Side-chain replacements in a nanobody against a DUF6922 protein

The target is a DUF6922 domain-containing protein from Synergistales, and the sequence used here may represent just one domain of it.

Target sequence: MNDAARTERESPPLPEMLRPLFWDAEWSAVDFNRNRTAVIERILNLGNEEQLAWLRRNVSLDEIRAVVASSRRLSRKTARCWQNFFGLREEEMRCFGMFSTNPDNLF

The binder is a nanobody (VHH) of 117 residues.

Starting sequence: QVQLQESGGGLVQAGGSLRLSCAASGSILSLYNVGWYRQAPGKQRELVAVIFKGFPLYADSVKGRFTISRDNAKNTVYLQMDSLRPEDTAVYYCNAIDKSNPDLQYWGQGTQVTVSS

Here is the predicted structure of the unmutated complex.
Amino acid sequence: MNDAARTERESPPLPEMLRPLFWDAEWSAVDFNRNRTAVIERILNLGNEEQLAWLRRNVSLDEIRAVVASSRRLSRKTARCWQNFFGLREEEMRCFGMFSTNPDNLF
Amino acid sequence: QVQLQESGGGLVQAGGSLRLSCAASGSILSLYNVGWYRQAPGKQRELVAVIFKGFPLYADSVKGRFTISRDNAKNTVYLQMDSLRPEDTAVYYCNAIDKSNPDLQYWGQGTQVTVSS
């Protein structure tokens, strides 16, 4: 995925303090360039203050909004919170069944 | 349940500063993710700043110029706005989203900020 139009600087290596978010993966194989969306999703779902601060320094709020809209991997509580934060409609979000037939929309 | 009342808006020259306040009653603000939004005439409401999981997040357009803070003893959230530009002219709204049930969202009535060049 090419995100050069949205990123003005090179993506940094993942700092060690993010490691606890990736308990289910080989940490040495987690790369921000190859795993960008997954890293953002984990921080949005589970991140603490320091991890969110890192996200803010390295990812624009516009890109975070795009991930919130397109992700299927946010918990329902997390997705609703970010929905309300960004003022997104349910039909704009994949977590709530963008196509209106997803029963998970009822959360 | 929570009622929100904004204040501190007004007319200011470009480069100036304002501090907005949002006083809460009927509930305790620490139970909510709180934030500020704005809407200029003919535009959609946009996020300005929010305190999410205890951490401030800012729209890119205000980052470095605006500071959100909360005073739990006064049950009030603030927006310090520095280096104001004419593009910051809008009605500013306070918002609270219940941490336990994010379907529950509450808005204030808004306060006008006008930045003259």
């Amino acid at each position: 995925m090419n995100d050069a139009a949205r990123t003005e600087r090179e993506s940094p290596p993942l700092p060690e303090m993010l490691r606890p978010l990736f308990w289910d993966a080989e940490w040495s194989a987690v790369d921000f360039n190859r795993n960008r969306t997954a890293v953002i999703e984990r921080i949005l779902n589970l991140g603490n203050e320091e991890q969110l601060a890192w996200l803010r320094r390295n990812v624009s709020l516009d890109e975070i909004r795009a991930v919130v809209a397109s992700s299927r991997r946010l918990s329902r509580k997390t997705a609703r919170c970010w929905q309300n934060f960004f003022g997104l409609r349910e039909e704009e979000m994949r977590c709530f069944g963008m196509f209106s037939t997803n029963p998970d929309n009822l959360f | 349940q929570v009622q929100l009342q904004e204040s501190g808006g007004g007319l200011v020259q470009a480069g100036g500063s304002l501090r907005l306040s949002c006083a809460a009653s009927g509930s305790i603000l620490s139970l909510y993710n709180v934030g500020w939004y704005r809407q200029a005439p003919g535009k959609q409401r946009e996020l300005v700043a929010v305190i999410f999981k205890g951490f401030p997040l800012y729209a890119d357009s205000v980052k470095g110029r605006f500071t959100i803070s909360r005073d739990n003893a006064k049950n009030t959230v603030y927006l310090q706005m520095d280096s104001l530009r004419p593009e910051d002219t809008a009605v500013y709204y306070c918002n609270a989203i219940d941490k336990s049930n994010p379907d529950l969202q509450y808005w204030g009535q808004g306060t006008q900020v006008t930045v003259s060049s």

The site on the target is almost entirely helical. It offers hydrophobic side chains, including Leu52, Leu61, Cys81, Trp82 and Phe85, alongside charged and polar ones such as Glu49, Arg56, Lys77, Arg80 and Asn84. Residues are numbered sequentially along each chain, so nanobody positions do not follow an antibody numbering scheme.

Each trial makes one or more replacements in the parent, meaning the best design so far, and is judged against it. All structures here are predictions, and every verdict on binding is computed from them rather than measured.

Trial 1. Changing leucine 57 to glutamine in CDR2 is predicted to weaken binding greatly. In the parent, this leucine rests against target Arg56 and Trp82, whereas the variant cannot be placed on the target with confidence. Glutamine is of broadly similar size but ends in an amide, so the likely cost is putting a polar group against a hydrophobic surface. Leucine stays.

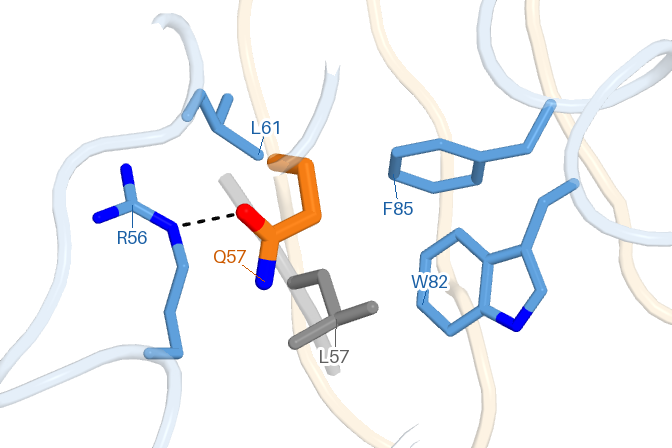
Leucine 57 to glutamine, with the old side chain in gray, the new one in orange, and target Arg56, Leu61, Trp82 and Phe85 in blue. Throughout, dashed lines are the polar contacts of just the one model drawn; the text goes by what most predictions agree on, which may be fewer bonds.

Trial 2. Asparagine 33 to lysine in CDR1, with phenylalanine 52 to methionine and tyrosine 58 to lysine in CDR2, gives a poorer predicted binder. The parent's Phe52 lies against target Leu52, Cys81 and Trp82, while its Asn33 and Tyr58 only graze the site. The variant has no reliable pose. Losing the ring at 52 or adding two positive charges could be responsible, but the effects cannot be separated, and none of the three is kept.

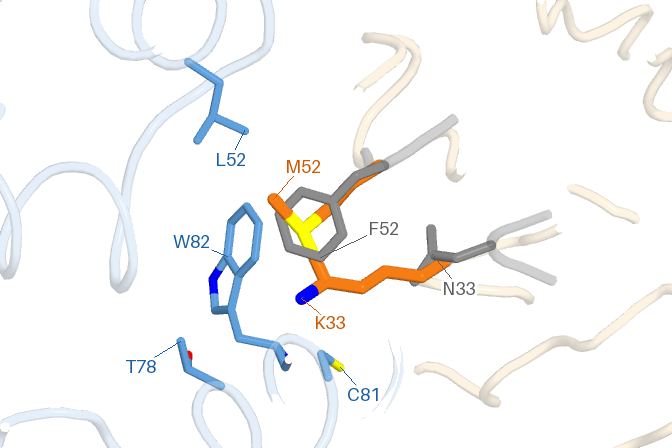
Phenylalanine 52 to methionine and asparagine 33 to lysine, with target Leu52, Thr78, Cys81 and Trp82.

Trial 3. Together, valine 50 to methionine in CDR2 and lysine 99 to tryptophan in CDR3 are expected to hurt. In the parent, Val50 touches target Phe85, and Lys99 makes a backbone hydrogen bond to target Lys77. Both replacements add bulk that may not fit, although the variant's position is too uncertain to show this. The parent is unchanged.

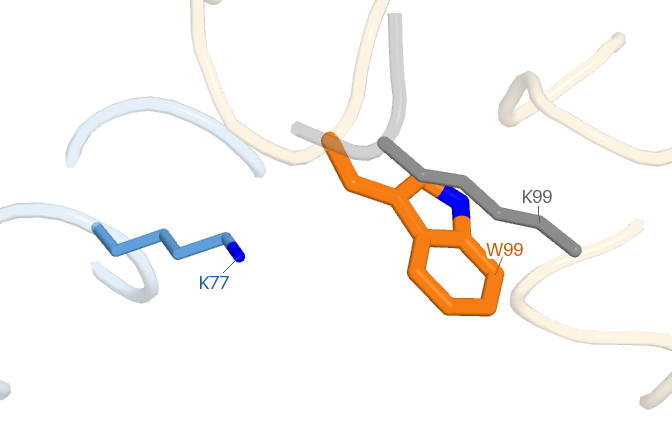
Lysine 99 to tryptophan beside target Lys77, with the variant laid onto the parent's pose.

Trial 4. With leucine 57 changed to tyrosine, the nanobody is expected to be a weaker binder. No dependable pose shows what takes over from the leucine's contacts with target Arg56 and Trp82. As both glutamine and tyrosine fall short, this spot seems to prefer a wholly nonpolar side chain of moderate size, and leucine is retained.

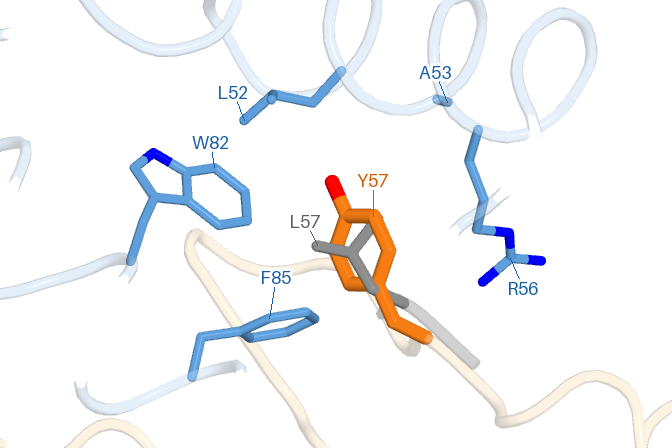
Leucine 57 to tyrosine, with target Leu52, Ala53, Arg56, Trp82 and Phe85.

Trial 5. The combination of valine 50 to tyrosine, glycine 54 to arginine in CDR2, and lysine 99 to tyrosine is predicted to weaken binding. The parent's Gly54 just brushes target Glu49, so an arginine might in principle form a salt bridge, but no convincing complex emerges. A ring at 50 could crowd target Phe85, or losing glycine could strain the loop. With no one cause isolated, all three are dropped.

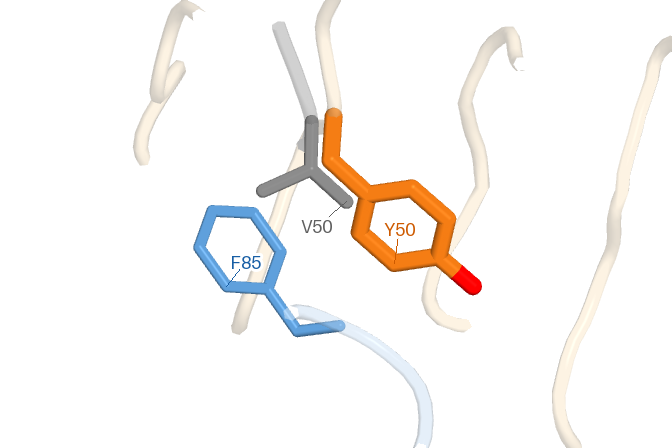
Valine 50 to tyrosine, next to target Phe85.

Trial 6. Phenylalanine 52 to tryptophan and tyrosine 58 to aspartate, with aspartate 103 to tyrosine in CDR3, are predicted to strengthen binding. The larger ring at 52 keeps target Cys81 and Trp82 and exchanges target Leu52 for Thr78. Binder Asp58 forms a backbone-to-backbone hydrogen bond with target Leu61, which the tyrosine only skimmed. At 103, a salt bridge to target Arg80 gives way to a hydrogen bond, with packing preserved. Elsewhere, binder Asn33, framework Leu47 and Val50 gain contacts with target Cys81, Leu61 and Trp82, respectively. This suggests a closer fit across the site, though no single replacement can take the credit. The variant becomes the parent.

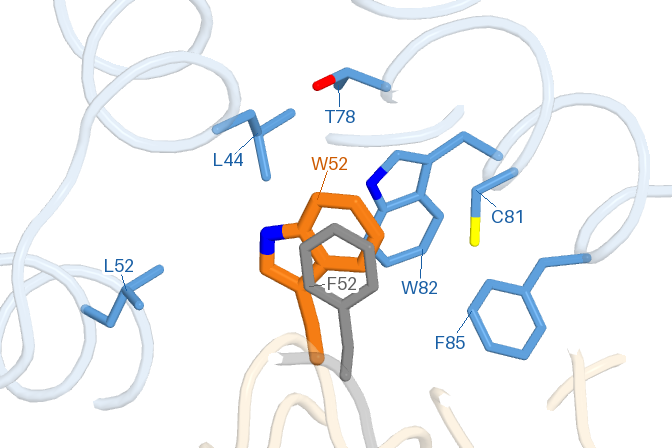
Phenylalanine 52 to tryptophan, among target Leu44, Leu52, Thr78, Cys81, Trp82 and Phe85.

Trial 7. Changing aspartate 58 to tyrosine, the starting residue, is expected to help. The hydrogen bond to target Leu61 persists, as a main-chain bond can, while binder Leu57 loses touch with target Arg56. These contacts do not explain the gain, though an uncharged ring may be easier than a carboxylate to accommodate near a leucine. This is the new parent, differing from the start only by Trp52 and Tyr103.

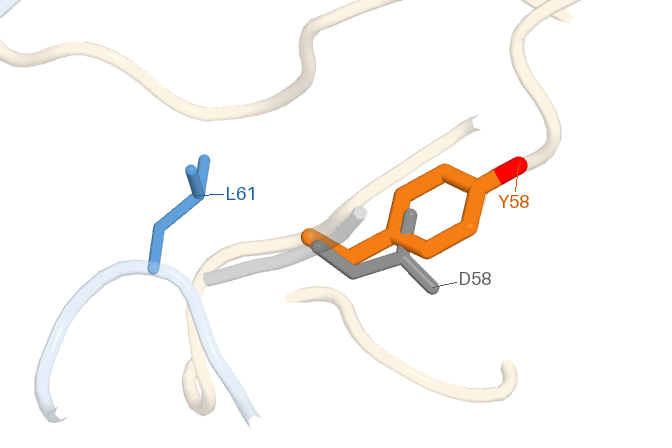
Aspartate 58 to tyrosine, beside target Leu61.

Trial 8. Valine 50 to leucine makes a much poorer predicted binder. The valine meets target Leu61, Trp82 and Phe85, and the leucine keeps only the latter two. Binder Leu47 also parts from target Phe85, binder Ile97 parts from target Cys81, and binder Leu57 trades target Leu55 for Arg56. One extra carbon appears enough to disturb the surrounding packing, and valine remains.

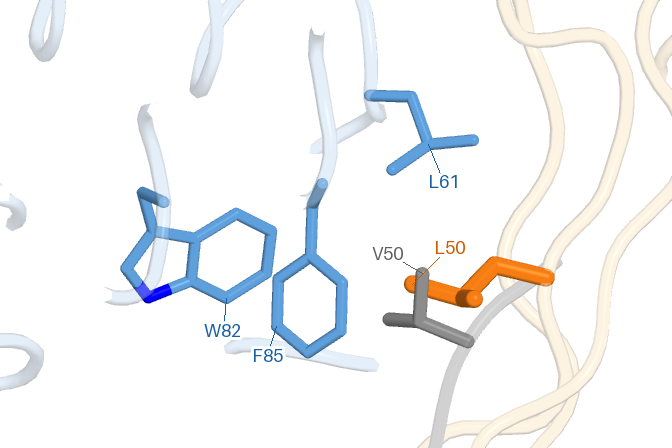
Valine 50 to leucine, with target Leu61, Trp82 and Phe85.

Trial 9. Isoleucine 28 to serine in CDR1 is expected to leave binding about the same. Neither side chain makes a consistent contact with the target, which probably explains why so marked a change in chemistry matters so little. The parent keeps its isoleucine.

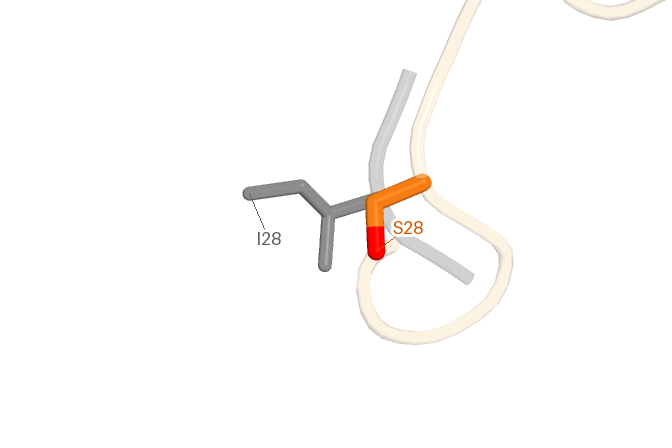
Isoleucine 28 to serine, with no target residue near enough to be drawn.

Trial 10. Glycine 35 to aspartate, at the end of CDR1, is expected to hurt badly. The glycine is just within reach of target Phe85, and the variant finds no well-defined position on the target. There is probably little room for a side chain here, particularly a charged one that would have to shed water beside an aromatic ring. Glycine is kept.

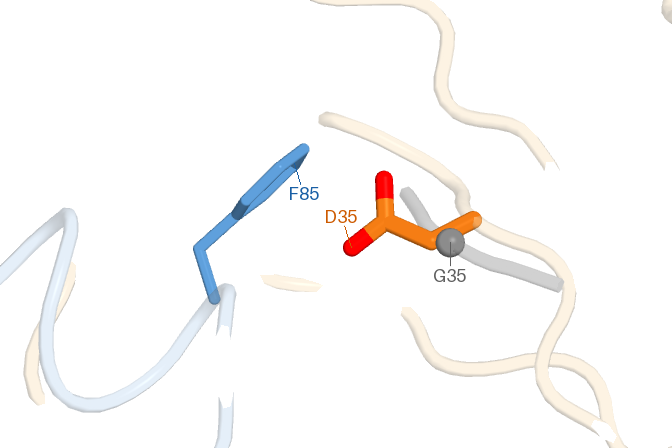
Glycine 35 to aspartate, near target Phe85.

Trial 11. A design with lysine 53 changed to leucine in CDR2 is expected to be a far weaker binder. The lysine leans on target Leu52, so leucine might seem a natural partner, yet the variant yields no trustworthy pose. Lysine may suit this spot because its long chain can pack while its charge complements the nearby target Glu49, although no salt bridge is modelled. The parent stands.

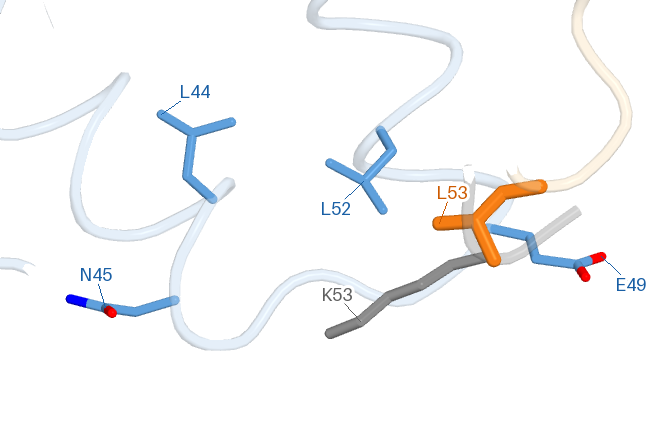
Lysine 53 to leucine, with target Leu44, Asn45, Glu49 and Leu52.

Trial 12. Pairing asparagine 33 to tyrosine with leucine 57 to isoleucine is predicted to weaken binding sharply. The parent's Asn33 sits against target Cys81 and Phe85, and its Leu57 nestles among target Leu55, Leu61, Ile64 and Trp82. The variant's contacts cannot be read with confidence. Either a bulky ring at 33 or branching closer to the backbone at 57 could spoil the fit, and neither is carried forward.

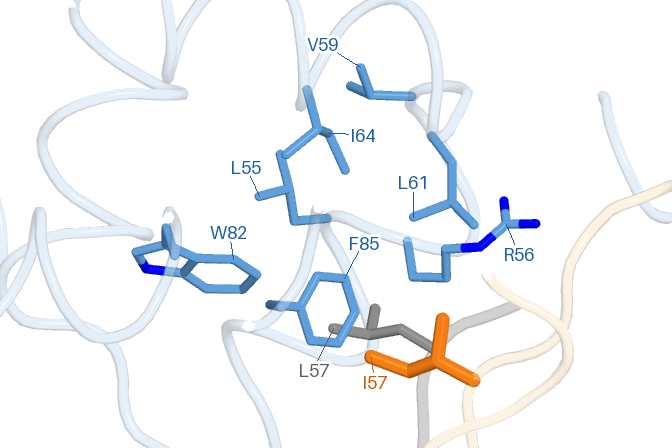
Leucine 57 to isoleucine, among target Leu55, Arg56, Val59, Leu61, Ile64, Trp82 and Phe85.

Trial 13. Phenylalanine 55 to methionine in CDR2 and isoleucine 97 to alanine in CDR3 produce a far poorer predicted binder. Binder Phe55 covers target Glu49, Leu52 and Ala53, while binder Ile97 covers target Cys81, Asn84 and Phe85. With both replaced, no clear binding mode remains. Lost hydrophobic packing is a plausible cause, though each position's share is unknown, and both original residues stay.

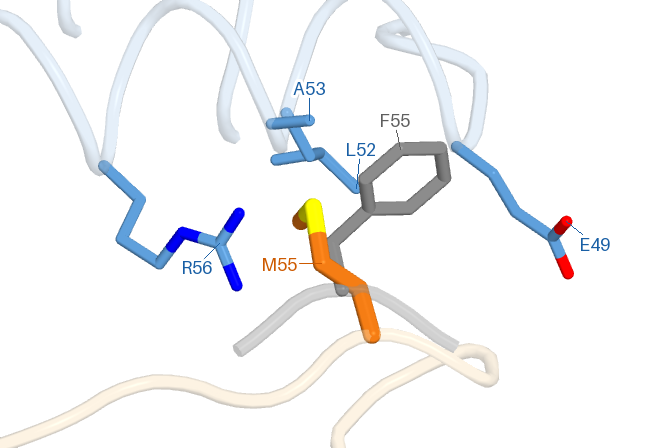
Phenylalanine 55 to methionine, with target Glu49, Leu52, Ala53 and Arg56.

Trial 14. Asparagine 33 to serine, valine 50 to phenylalanine and tyrosine 58 to histidine are together expected to hurt a great deal. In the parent these positions engage target Leu61, Cys81, Trp82 and Phe85, but the variant's placement is uncertain. Since even leucine is poorly tolerated at 50, phenylalanine is a reasonable suspect, though the other two may contribute. The set is discarded.

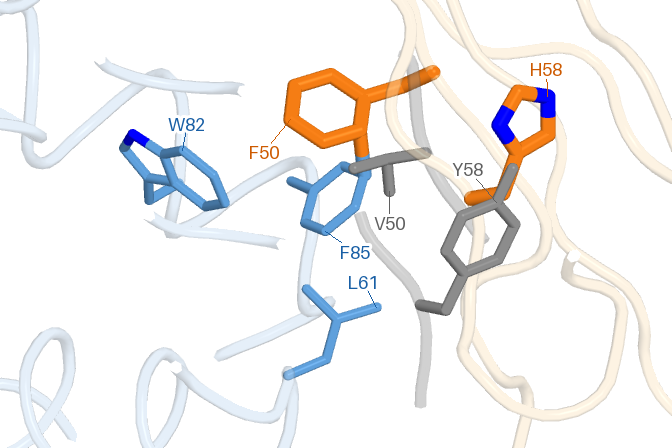
Valine 50 to phenylalanine and tyrosine 58 to histidine, with target Leu61, Trp82 and Phe85.

Trial 15. Tyrosine 103 to phenylalanine is predicted to weaken binding severely. The tyrosine both lies against target Arg80 and hydrogen bonds to it, and without the hydroxyl there is no credible pose. A purely hydrophobic side chain seems ill suited to this charged part of the site. The parent is retained.

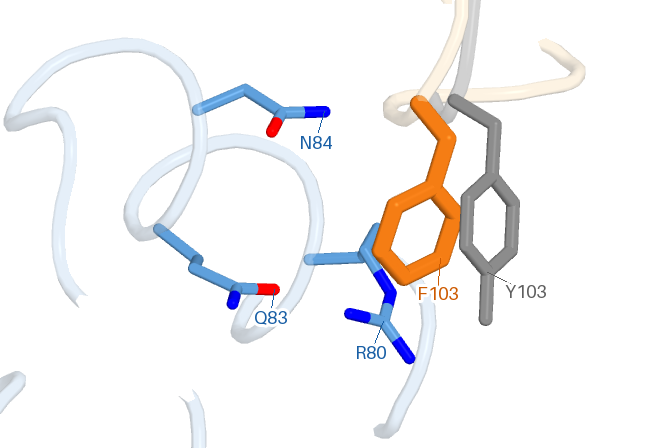
Tyrosine 103 to phenylalanine, laid onto the parent's pose, with target Arg80, Gln83 and Asn84.

Trial 16. Changing valine 50 to isoleucine gives what is expected to be a much weaker binder. Isoleucine preserves valine's branching and adds just one carbon, yet the contacts with target Leu61, Trp82 and Phe85 give way to an ill-defined complex. Size appears to be the limit, consistent with the other larger residues tried here. Valine stays in place.

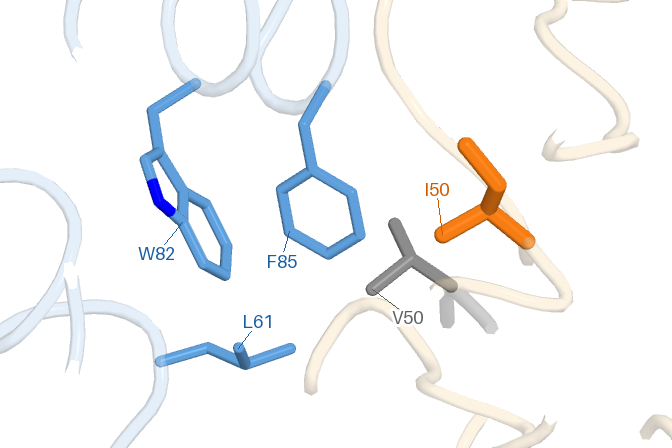
Valine 50 to isoleucine, with target Leu61, Trp82 and Phe85.

Trial 17. Tyrosine 58 to phenylalanine with tyrosine 103 to asparagine yields a better predicted binder. Binder Phe58 keeps the main-chain hydrogen bond to target Leu61, and binder Leu57 regains target Arg56. Binder Asn103 still touches target Arg80 but lacks the tyrosine's hydrogen bond, which suggests that polarity at 103 matters more than that particular bond. The contacts do not reveal which replacement brings the gain, and both are kept.

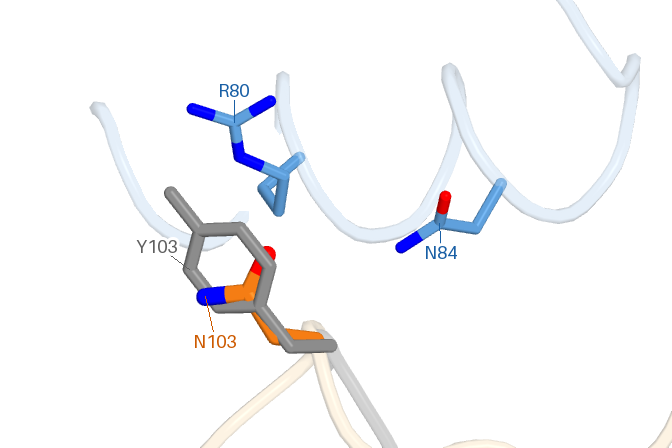
Tyrosine 103 to asparagine, with target Arg80 and Asn84.

The best design overall comes from trial 17. Relative to the start, it carries phenylalanine 52 to tryptophan, tyrosine 58 to phenylalanine and aspartate 103 to asparagine. It is expected to be a far stronger binder than the starting nanobody, although confidence in its modelled interface is only moderate.

Final sequence: QVQLQESGGGLVQAGGSLRLSCAASGSILSLYNVGWYRQAPGKQRELVAVIWKGFPLFADSVKGRFTISRDNAKNTVYLQMDSLRPEDTAVYYCNAIDKSNPNLQYWGQGTQVTVSS

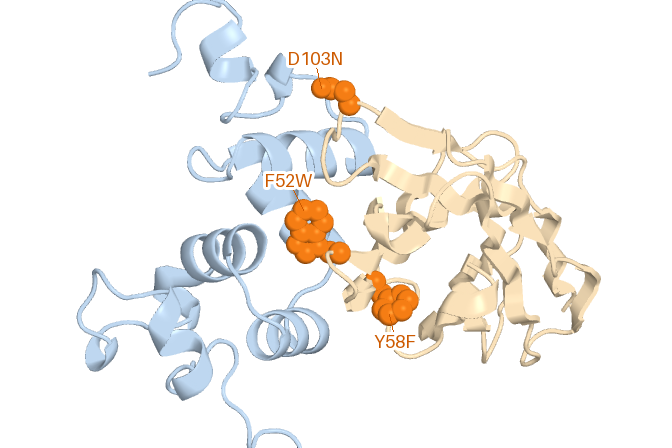
The whole final complex, with the target in pale blue, the binder in pale orange and the side chains that differ from the start as orange spheres.

Against this target, the predictions favor a closely fitted hydrophobic surface over target Leu61, Cys81, Trp82 and Phe85. The binder's CDR2 supplies much of it, with a small valine at 50, a large aromatic at 52 and a leucine at 57. Tryptophan is the residue at 52 in the best designs, reaching target Leu44 in the final one, though it is never tested alone. Binder Asn33, Tyr37, Leu47 and Ile97 surround target Phe85, with Tyr37 also hydrogen bonding to its backbone, and glycine at 35 appears to leave room for the ring.

Around this core, the favored binder keeps Lys53 and Phe55 against target Leu52, and an uncharged aromatic at 58, whose backbone pairs with target Leu61. In CDR3, Pro102 lies against target Lys77, Arg80 and Cys81, and the best designs place a neutral polar residue at 103 beside that arginine. The predictions argue against anything larger than valine at binder position 50, aspartate at 35, glutamine or tyrosine at 57, and the purely hydrophobic replacements tried at 53 and 103. In the modelled core, even one added carbon can be too much.